Engineer: The target is a bacterial putative pterin-4-alpha-carbinolamine dehydratase: MAQLDDTDRQTLETVLFPRGWQRDGETLKRTYRFADFVQAFGWMNQVALVAERINHHPEWRNVWNRVEVTLTTHDAGGLTAKDVALAQAMEQLAMPFLADRTA

The starting design is a 94-residue minibinder: ELKFEGASEELNEILEELAEELKEELEEEGENHSELQLPREVKDKNGKIKYKIYAMASKIKDKNGKPVYYFLFNVYEYDKDGNPKPMEYFEKLV

This is the structural model for those sequences.
Amino acid sequence: MAQLDDTDRQTLETVLFPRGWQRDGETLKRTYRFADFVQAFGWMNQVALVAERINHHPEWRNVWNRVEVTLTTHDAGGLTAKDVALAQAMEQLAMPFLADRTA
Amino acid sequence: ELKFEGASEELNEILEELAEELKEELEEEGENHSELQLPREVKDKNGKIKYKIYAMASKIKDKNGKPVYYFLFNVYEYDKDGNPKPMEYFEKLV
Repeated sequence: MAQLDDTDRQTLETVLFPRGWQRDGETLKRTYRFADFVQAFGWMNQVALVAERINHHPEWRNVWNRVEVTLTTHDAGGLTAKDVALAQAMEQLAMPFLADRTA
Repeated sequence: ELKFEGASEELNEILEELAEELKEELEEEGENHSELQLPREVKDKNGKIKYKIYAMASKIKDKNGKPVYYFLFNVYEYDKDGNPKPMEYFEKLV
């Protein structure tokens, strides 16, 4: 059974949870809301390239400008460092779209 | 020497330095993940912003279970008149 090490858990608590991620059992979840469908889809496309590079893919659904994300490592039965890495990439790739709206 | 496909020679040097900086943080702190808290701003010779770079690195395992480093950079480039170009990303798994 895979387990996050202490440093992964610290990243969850100090970096990801403050940005709107939450742990639900053995999953990480966040909902992103963009300005419109094009921004949401463009962000998903960028995430897809990262997901293929690291061979780790999200469960997600998109409705117009909203993307609901669930991350887990099914073959490990829980969360791994790849879940944390993909969540961080999602945050970085979303930052320019979301930061512009709040600035 | 790390090379990021599609980056100019100048940009590649900047990204290589950032990648090494982030890798050193991972190794020295014993962490699996790091990121710049603020984007790195690079100025031209006239003091105007040329690049604004968001960066992260993660230590993960490849398909064979071997430890590898993944780097992701989002780069915003501005021309000499301050006009933004479309964002580009650069990444590498090593």

How does it sit?

Analyst: The structures and binding outcomes here are all computed, not measured. The binder lays its strands across the target's helices. Its Asn32 and His33 hydrogen-bond to target Asp8, while its Tyr54, Met56, Leu72 and Asn74 gather around target Gln92. Binder Glu35 and Glu91 form salt bridges with target Arg19 and Arg53, respectively.

Engineer: Tell me what p.Asn32His with p.Met56His does to predicted affinity.

Analyst: Lowers it sharply, so the start remains the working design. Binder loop residue Asn32 hydrogen-bonds to target Asp5 and Asp8, and Met56, on strand 3, rests against target Gln88, Ala89 and Gln92. The variant cannot be placed reliably, and neither substitution can be blamed alone.

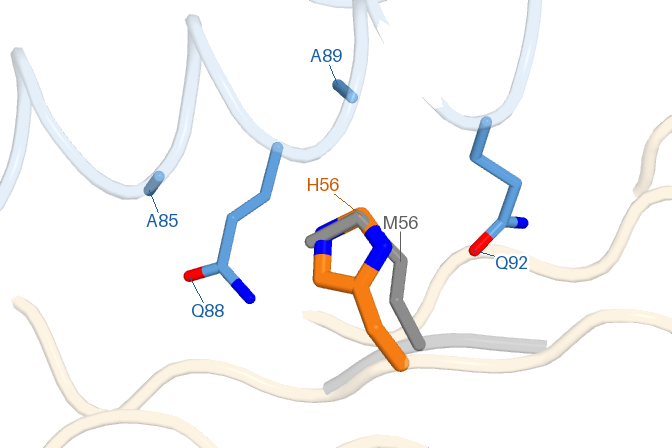
The site of p.Met56His, with the old side chain gray, the new one orange, and target Ala85, Gln88, Ala89 and Gln92 blue. In every panel, a dashed line is a polar contact in that particular model; only those that persist from model to model count as bonds in the text.

Engineer: Should p.Glu91Asp go into the affinity-maturation round?

Analyst: Yes; it is predicted to boost binding and joins the working design. This strand 5 position keeps its packing and salt bridge with target Arg53, so the shorter acid may simply fit better. Elsewhere, target Gln88 trades its contacts with binder His33 for hydrogen bonds with binder Ser34 and Ser58.

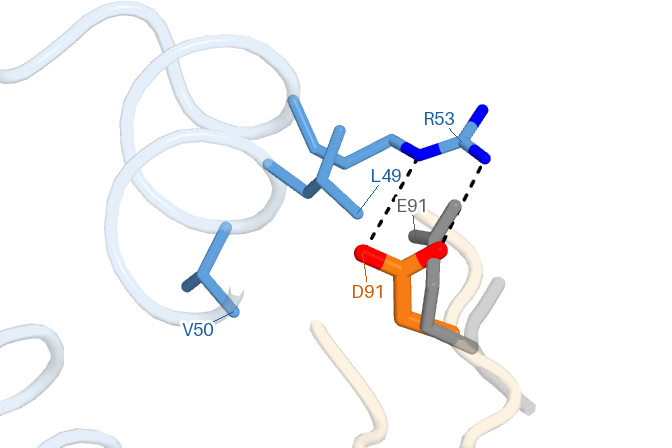
The site of p.Glu91Asp, with target Leu49, Val50 and Arg53.

Engineer: If the binder carried p.His33Tyr, would its modelled binding get stronger?

Analyst: No, it is expected to weaken greatly. On strand 1, His33 hydrogen-bonds to target Asp8 and nestles among target Thr11, Ala81, Val84 and Ala85. Tyrosine touches only Thr11 and Gln88, and binder Ser34 loses its backbone bond to the latter. The larger ring probably fits poorly.

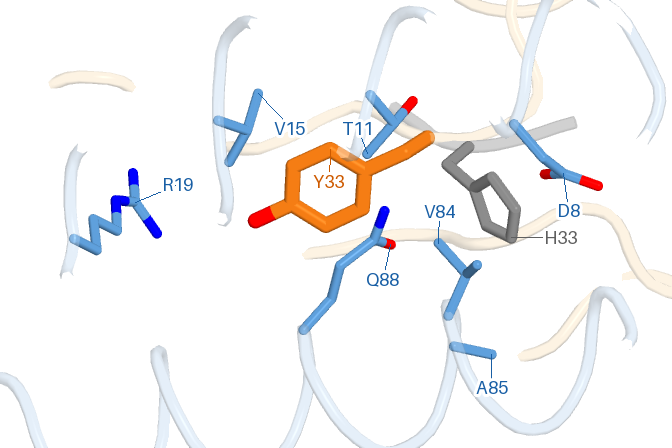
The site of p.His33Tyr, with target Asp8, Thr11, Val84, Ala85 and Gln88.

Engineer: Tell me what p.Tyr89Met does.

Analyst: It raises predicted affinity and is kept. On strand 5, tyrosine touches target Leu49, whereas methionine also reaches target Gln46 and Leu93. A flexible nonpolar chain may follow this surface better than a rigid ring.

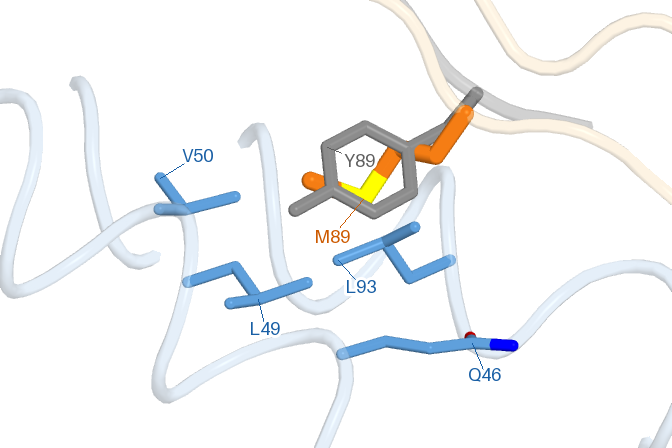
The site of p.Tyr89Met, with target Gln46, Leu49, Val50 and Leu93.

Engineer: Should p.Glu1Gly go into the round?

Analyst: Optional; modelled binding is about the same, and Glu1 stays. Neither residue makes lasting contact with the target from this end of the binder.

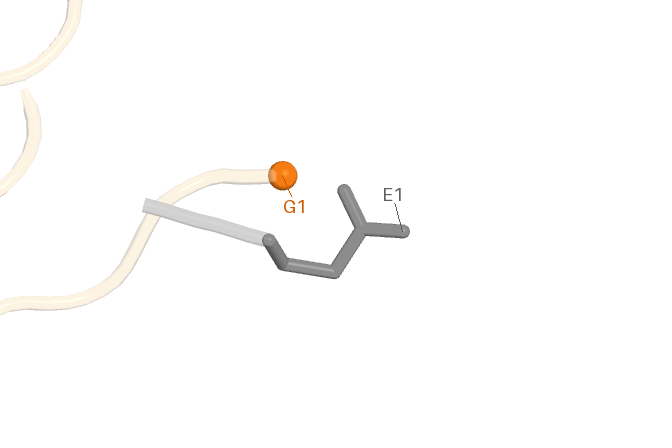
The site of p.Glu1Gly, with no target residue near enough to draw.

Engineer: With p.Glu31Ser and p.Asn74Ser together, would predicted binding get stronger?

Analyst: Yes, it is expected to, and both are carried forward. Binder loop residue 31 goes from grazing target Thr7 to resting against it, and neighbouring Asn32 gains a backbone hydrogen bond there. On strand 4, Ser74 still hydrogen-bonds to target Gln92, though both it and binder Met56 stop packing against that residue. Smaller side chains may let the binder settle, but this step cannot apportion the credit.

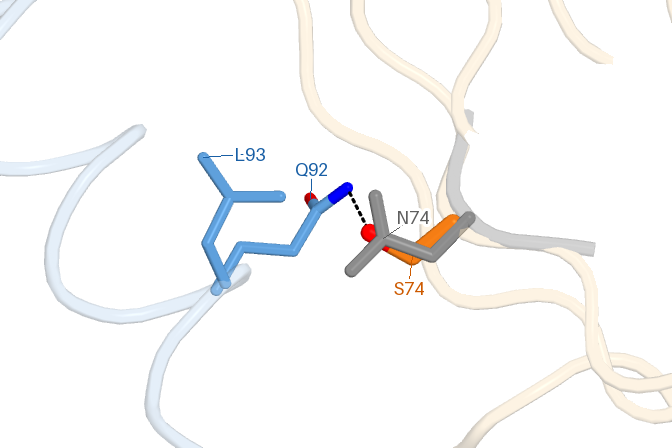
The site of p.Asn74Ser, with target Gln92 and Leu93.

Engineer: What does p.Tyr76Phe do to computed affinity?

Analyst: Leaves it essentially unchanged, so Tyr76 stays. Either ring on strand 4 lies against target Pro96, suggesting the hydroxyl adds little.

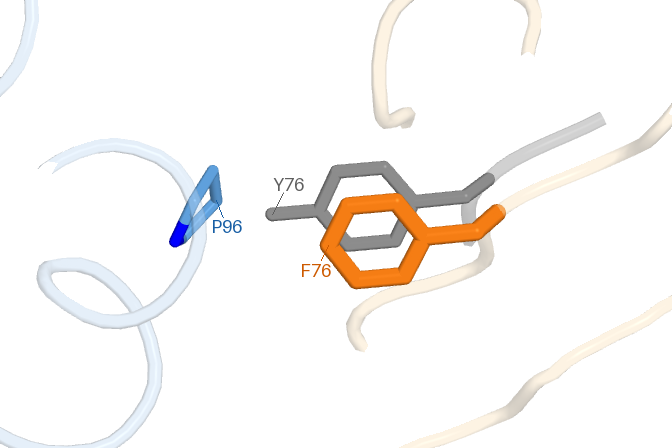
The site of p.Tyr76Phe, with target Pro96.

Engineer: Does p.Leu72Trp belong in the round?

Analyst: No; it is predicted to undermine binding severely. From strand 4, Leu72 contacts target Val50, Ala89, Gln92 and Leu93. Tryptophan loses Ala89 and the backbone hydrogen bond to Gln92. Binder Asn32 and Tyr54 also lose backbone bonds to the target, while binder Glu35 and Leu36 gain bonds to Gln92. The bulky ring seems to shift the whole interface.

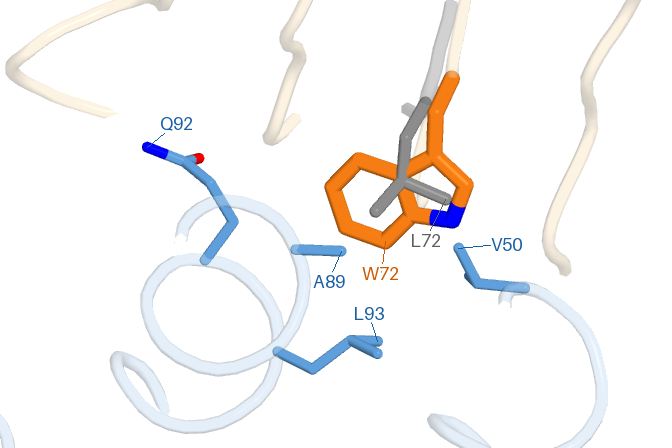
The site of p.Leu72Trp, with target Val50, Ala89, Gln92 and Leu93.

Engineer: If the binder carried p.Lys61Glu, would modelled binding strengthen?

Analyst: No, it is expected to stay about the same, so Lys61 remains. This strand 3 lysine only brushes target Lys82. Glutamate gains a backbone hydrogen bond there, without evident benefit.

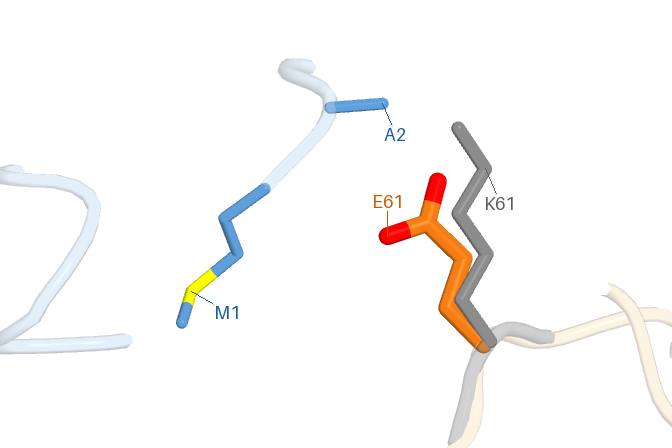
The site of p.Lys61Glu, with target Met1 and Ala2.

Engineer: Tell me what p.His33Trp with p.Met89His does.

Analyst: The pair lowers predicted affinity and is dropped. Tryptophan touches target Thr11, Val15 and Gln88 but lacks histidine's hydrogen bonds, which in the working design reach Asp8 and Gln88. Binder residue 89 exchanges target Gln46 and Leu49 for target Leu93, and binder Asn32 and Met56 lose backbone bonds. Either substitution could be responsible.

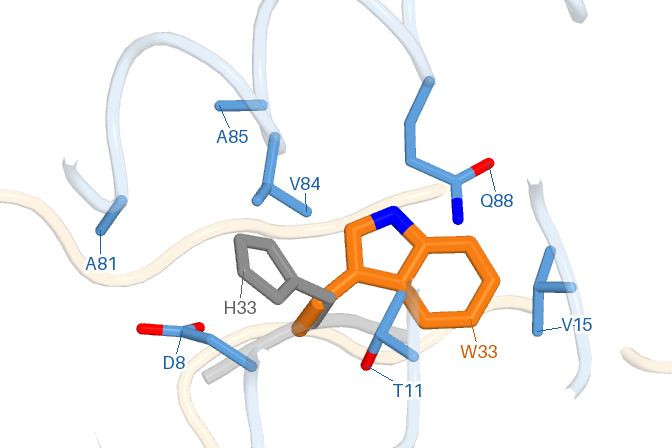
The site of p.His33Trp, with target Asp8, Thr11, Val15 and Gln88.

Engineer: Should p.His33Phe go into the round?

Analyst: No; it weakens computed binding. Phenylalanine touches target Thr11 and Gln88 but gives up the hydrogen bonds and the contacts with Ala81, Val84 and Ala85. Binder Asn32 again loses its bond to target Thr7. Histidine's small polar ring apparently offers something the other aromatics cannot.

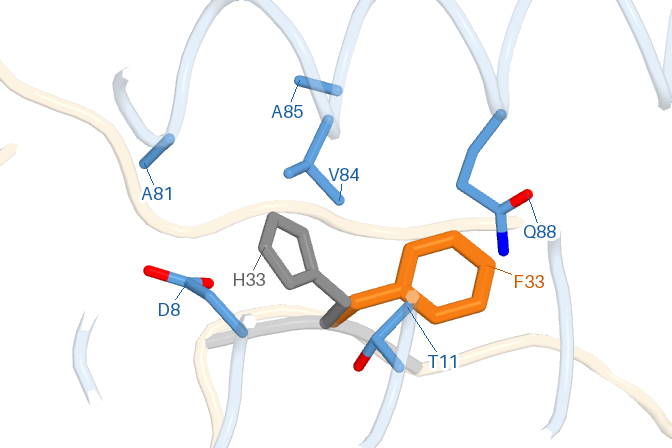
The site of p.His33Phe, with target Asp8, Thr11, Ala81, Val84, Ala85 and Gln88.

Engineer: Would p.Asp91Ile make predicted binding stronger?

Analyst: No, the prediction is much weaker binding. Isoleucine contacts target Leu49, Val50 and Arg53, with a backbone hydrogen bond to the arginine, but the salt bridge disappears and binder Tyr70 no longer leans on Arg53. Added nonpolar contact seems a poor exchange for charge pairing.

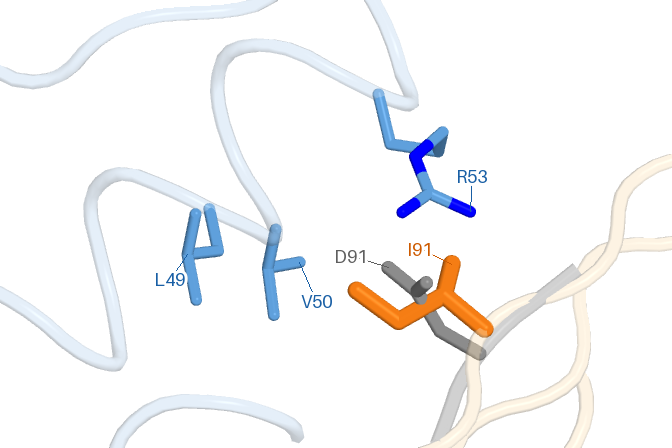
The site of p.Asp91Ile, with target Leu49, Val50 and Arg53.

Engineer: What do p.Met56Ile and p.Ile60Gln together do to modelled affinity?

Analyst: Lower it greatly. Both sit on strand 3. Ile56 packs against target Gln88, Ala89 and Gln92 but lacks methionine's backbone bond to Gln92. Gln60 keeps target Ile54 while losing Ala81 and Lys82, and binder Asp91 stops packing against target Arg53. Branching at 56 or polarity at 60 could be the cause; this step does not separate them.

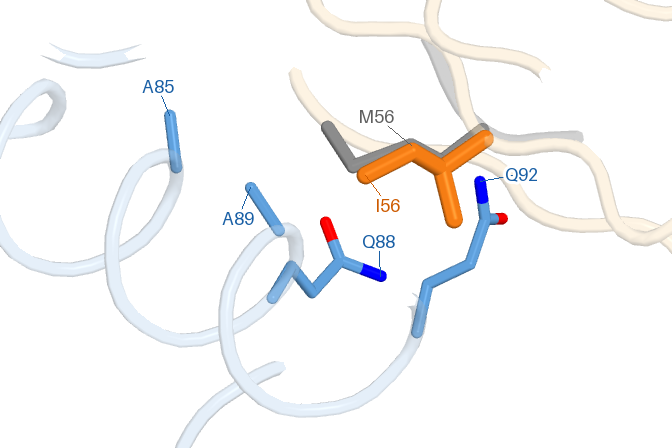
The site of p.Met56Ile, with target Ala85, Gln88, Ala89 and Gln92.

Engineer: Should p.Ile60Phe go into the round?

Analyst: Optional; predicted binding hardly moves, and Ile60 stays. Phenylalanine still spans target Ile54 and Lys82, swapping Ala81 for Ala85. There appears to be room for a larger nonpolar group.

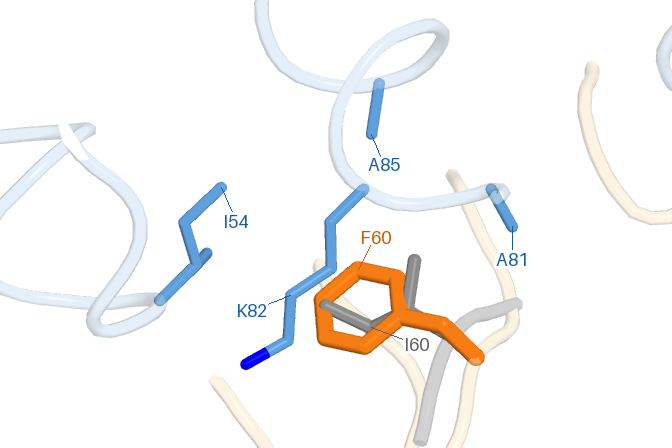
The site of p.Ile60Phe, with target Ile54, Ala81, Lys82 and Ala85.

Engineer: If the binder carried p.Glu35Lys, would computed binding get stronger?

Analyst: No, it is predicted to stay about level, so Glu35 remains. Lysine loses the salt bridge from strand 1 to target Arg19 and finds no stable partner. That bridge apparently contributes little.

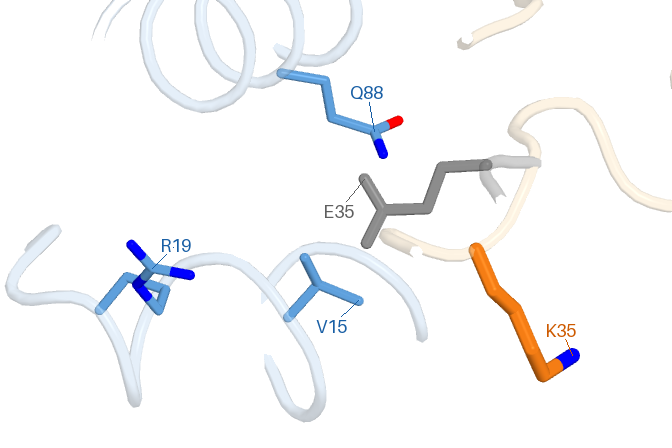
The site of p.Glu35Lys, with target Val15, Arg19 and Gln88.

Engineer: Tell me what p.Ile60Thr does.

Analyst: It lowers predicted affinity and is left out. Threonine keeps target Ala81 and Lys82 but loses Ile54. It is probably too short and polar to span the patch.

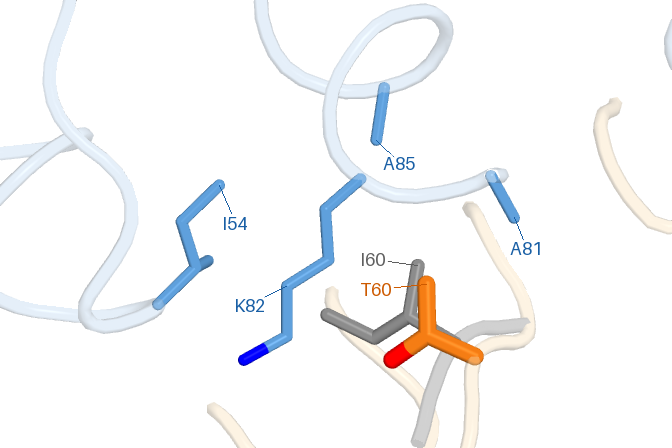
The site of p.Ile60Thr, with target Ile54, Ala81, Lys82 and Ala85.

Engineer: Which design ranks highest overall?

Analyst: The one carrying p.Glu31Ser, p.Asn74Ser, p.Tyr89Met and p.Glu91Asp: ELKFEGASEELNEILEELAEELKEELEEEGSNHSELQLPREVKDKNGKIKYKIYAMASKIKDKNGKPVYYFLFSVYEYDKDGNPKPMEMFDKLV

It is predicted to bind far better than the start, with a confidently modelled interface.

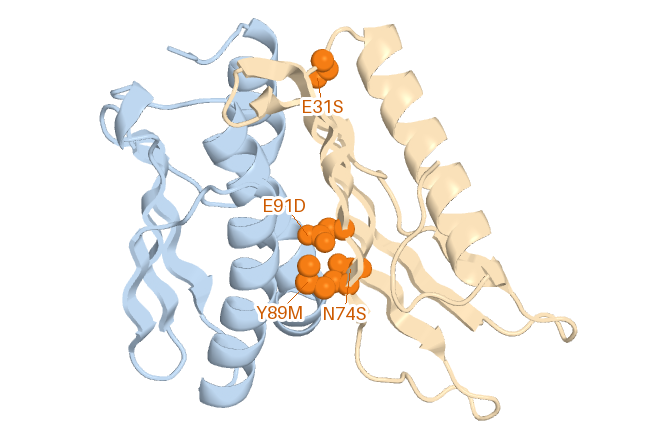
The final complex, with the target pale blue, the binder pale orange, and side chains that differ from the start as orange spheres.

Engineer: What does this target want from a binder?

Analyst: The predictions favor histidine at binder position 33, hydrogen-bonding to target Asp8, and an acid at 91, preferably aspartate, paired with target Arg53. They also favor nonpolar side chains of suitable size: leucine at 72, methionine at 89, and isoleucine or phenylalanine at 60 to span target Ile54 and Lys82. Binder Ser31 and Ser74 are supported as a pair. Binder Asn32 and Met56 look worth keeping, though neither is changed alone.

They disfavor larger aromatics at 33, tryptophan at 72, threonine at 60 and trading the charge at 91 for isoleucine. The substitutions at binder positions 1, 35, 61 and 76 make little predicted difference, so a contact gained or lost is not enough to judge a design.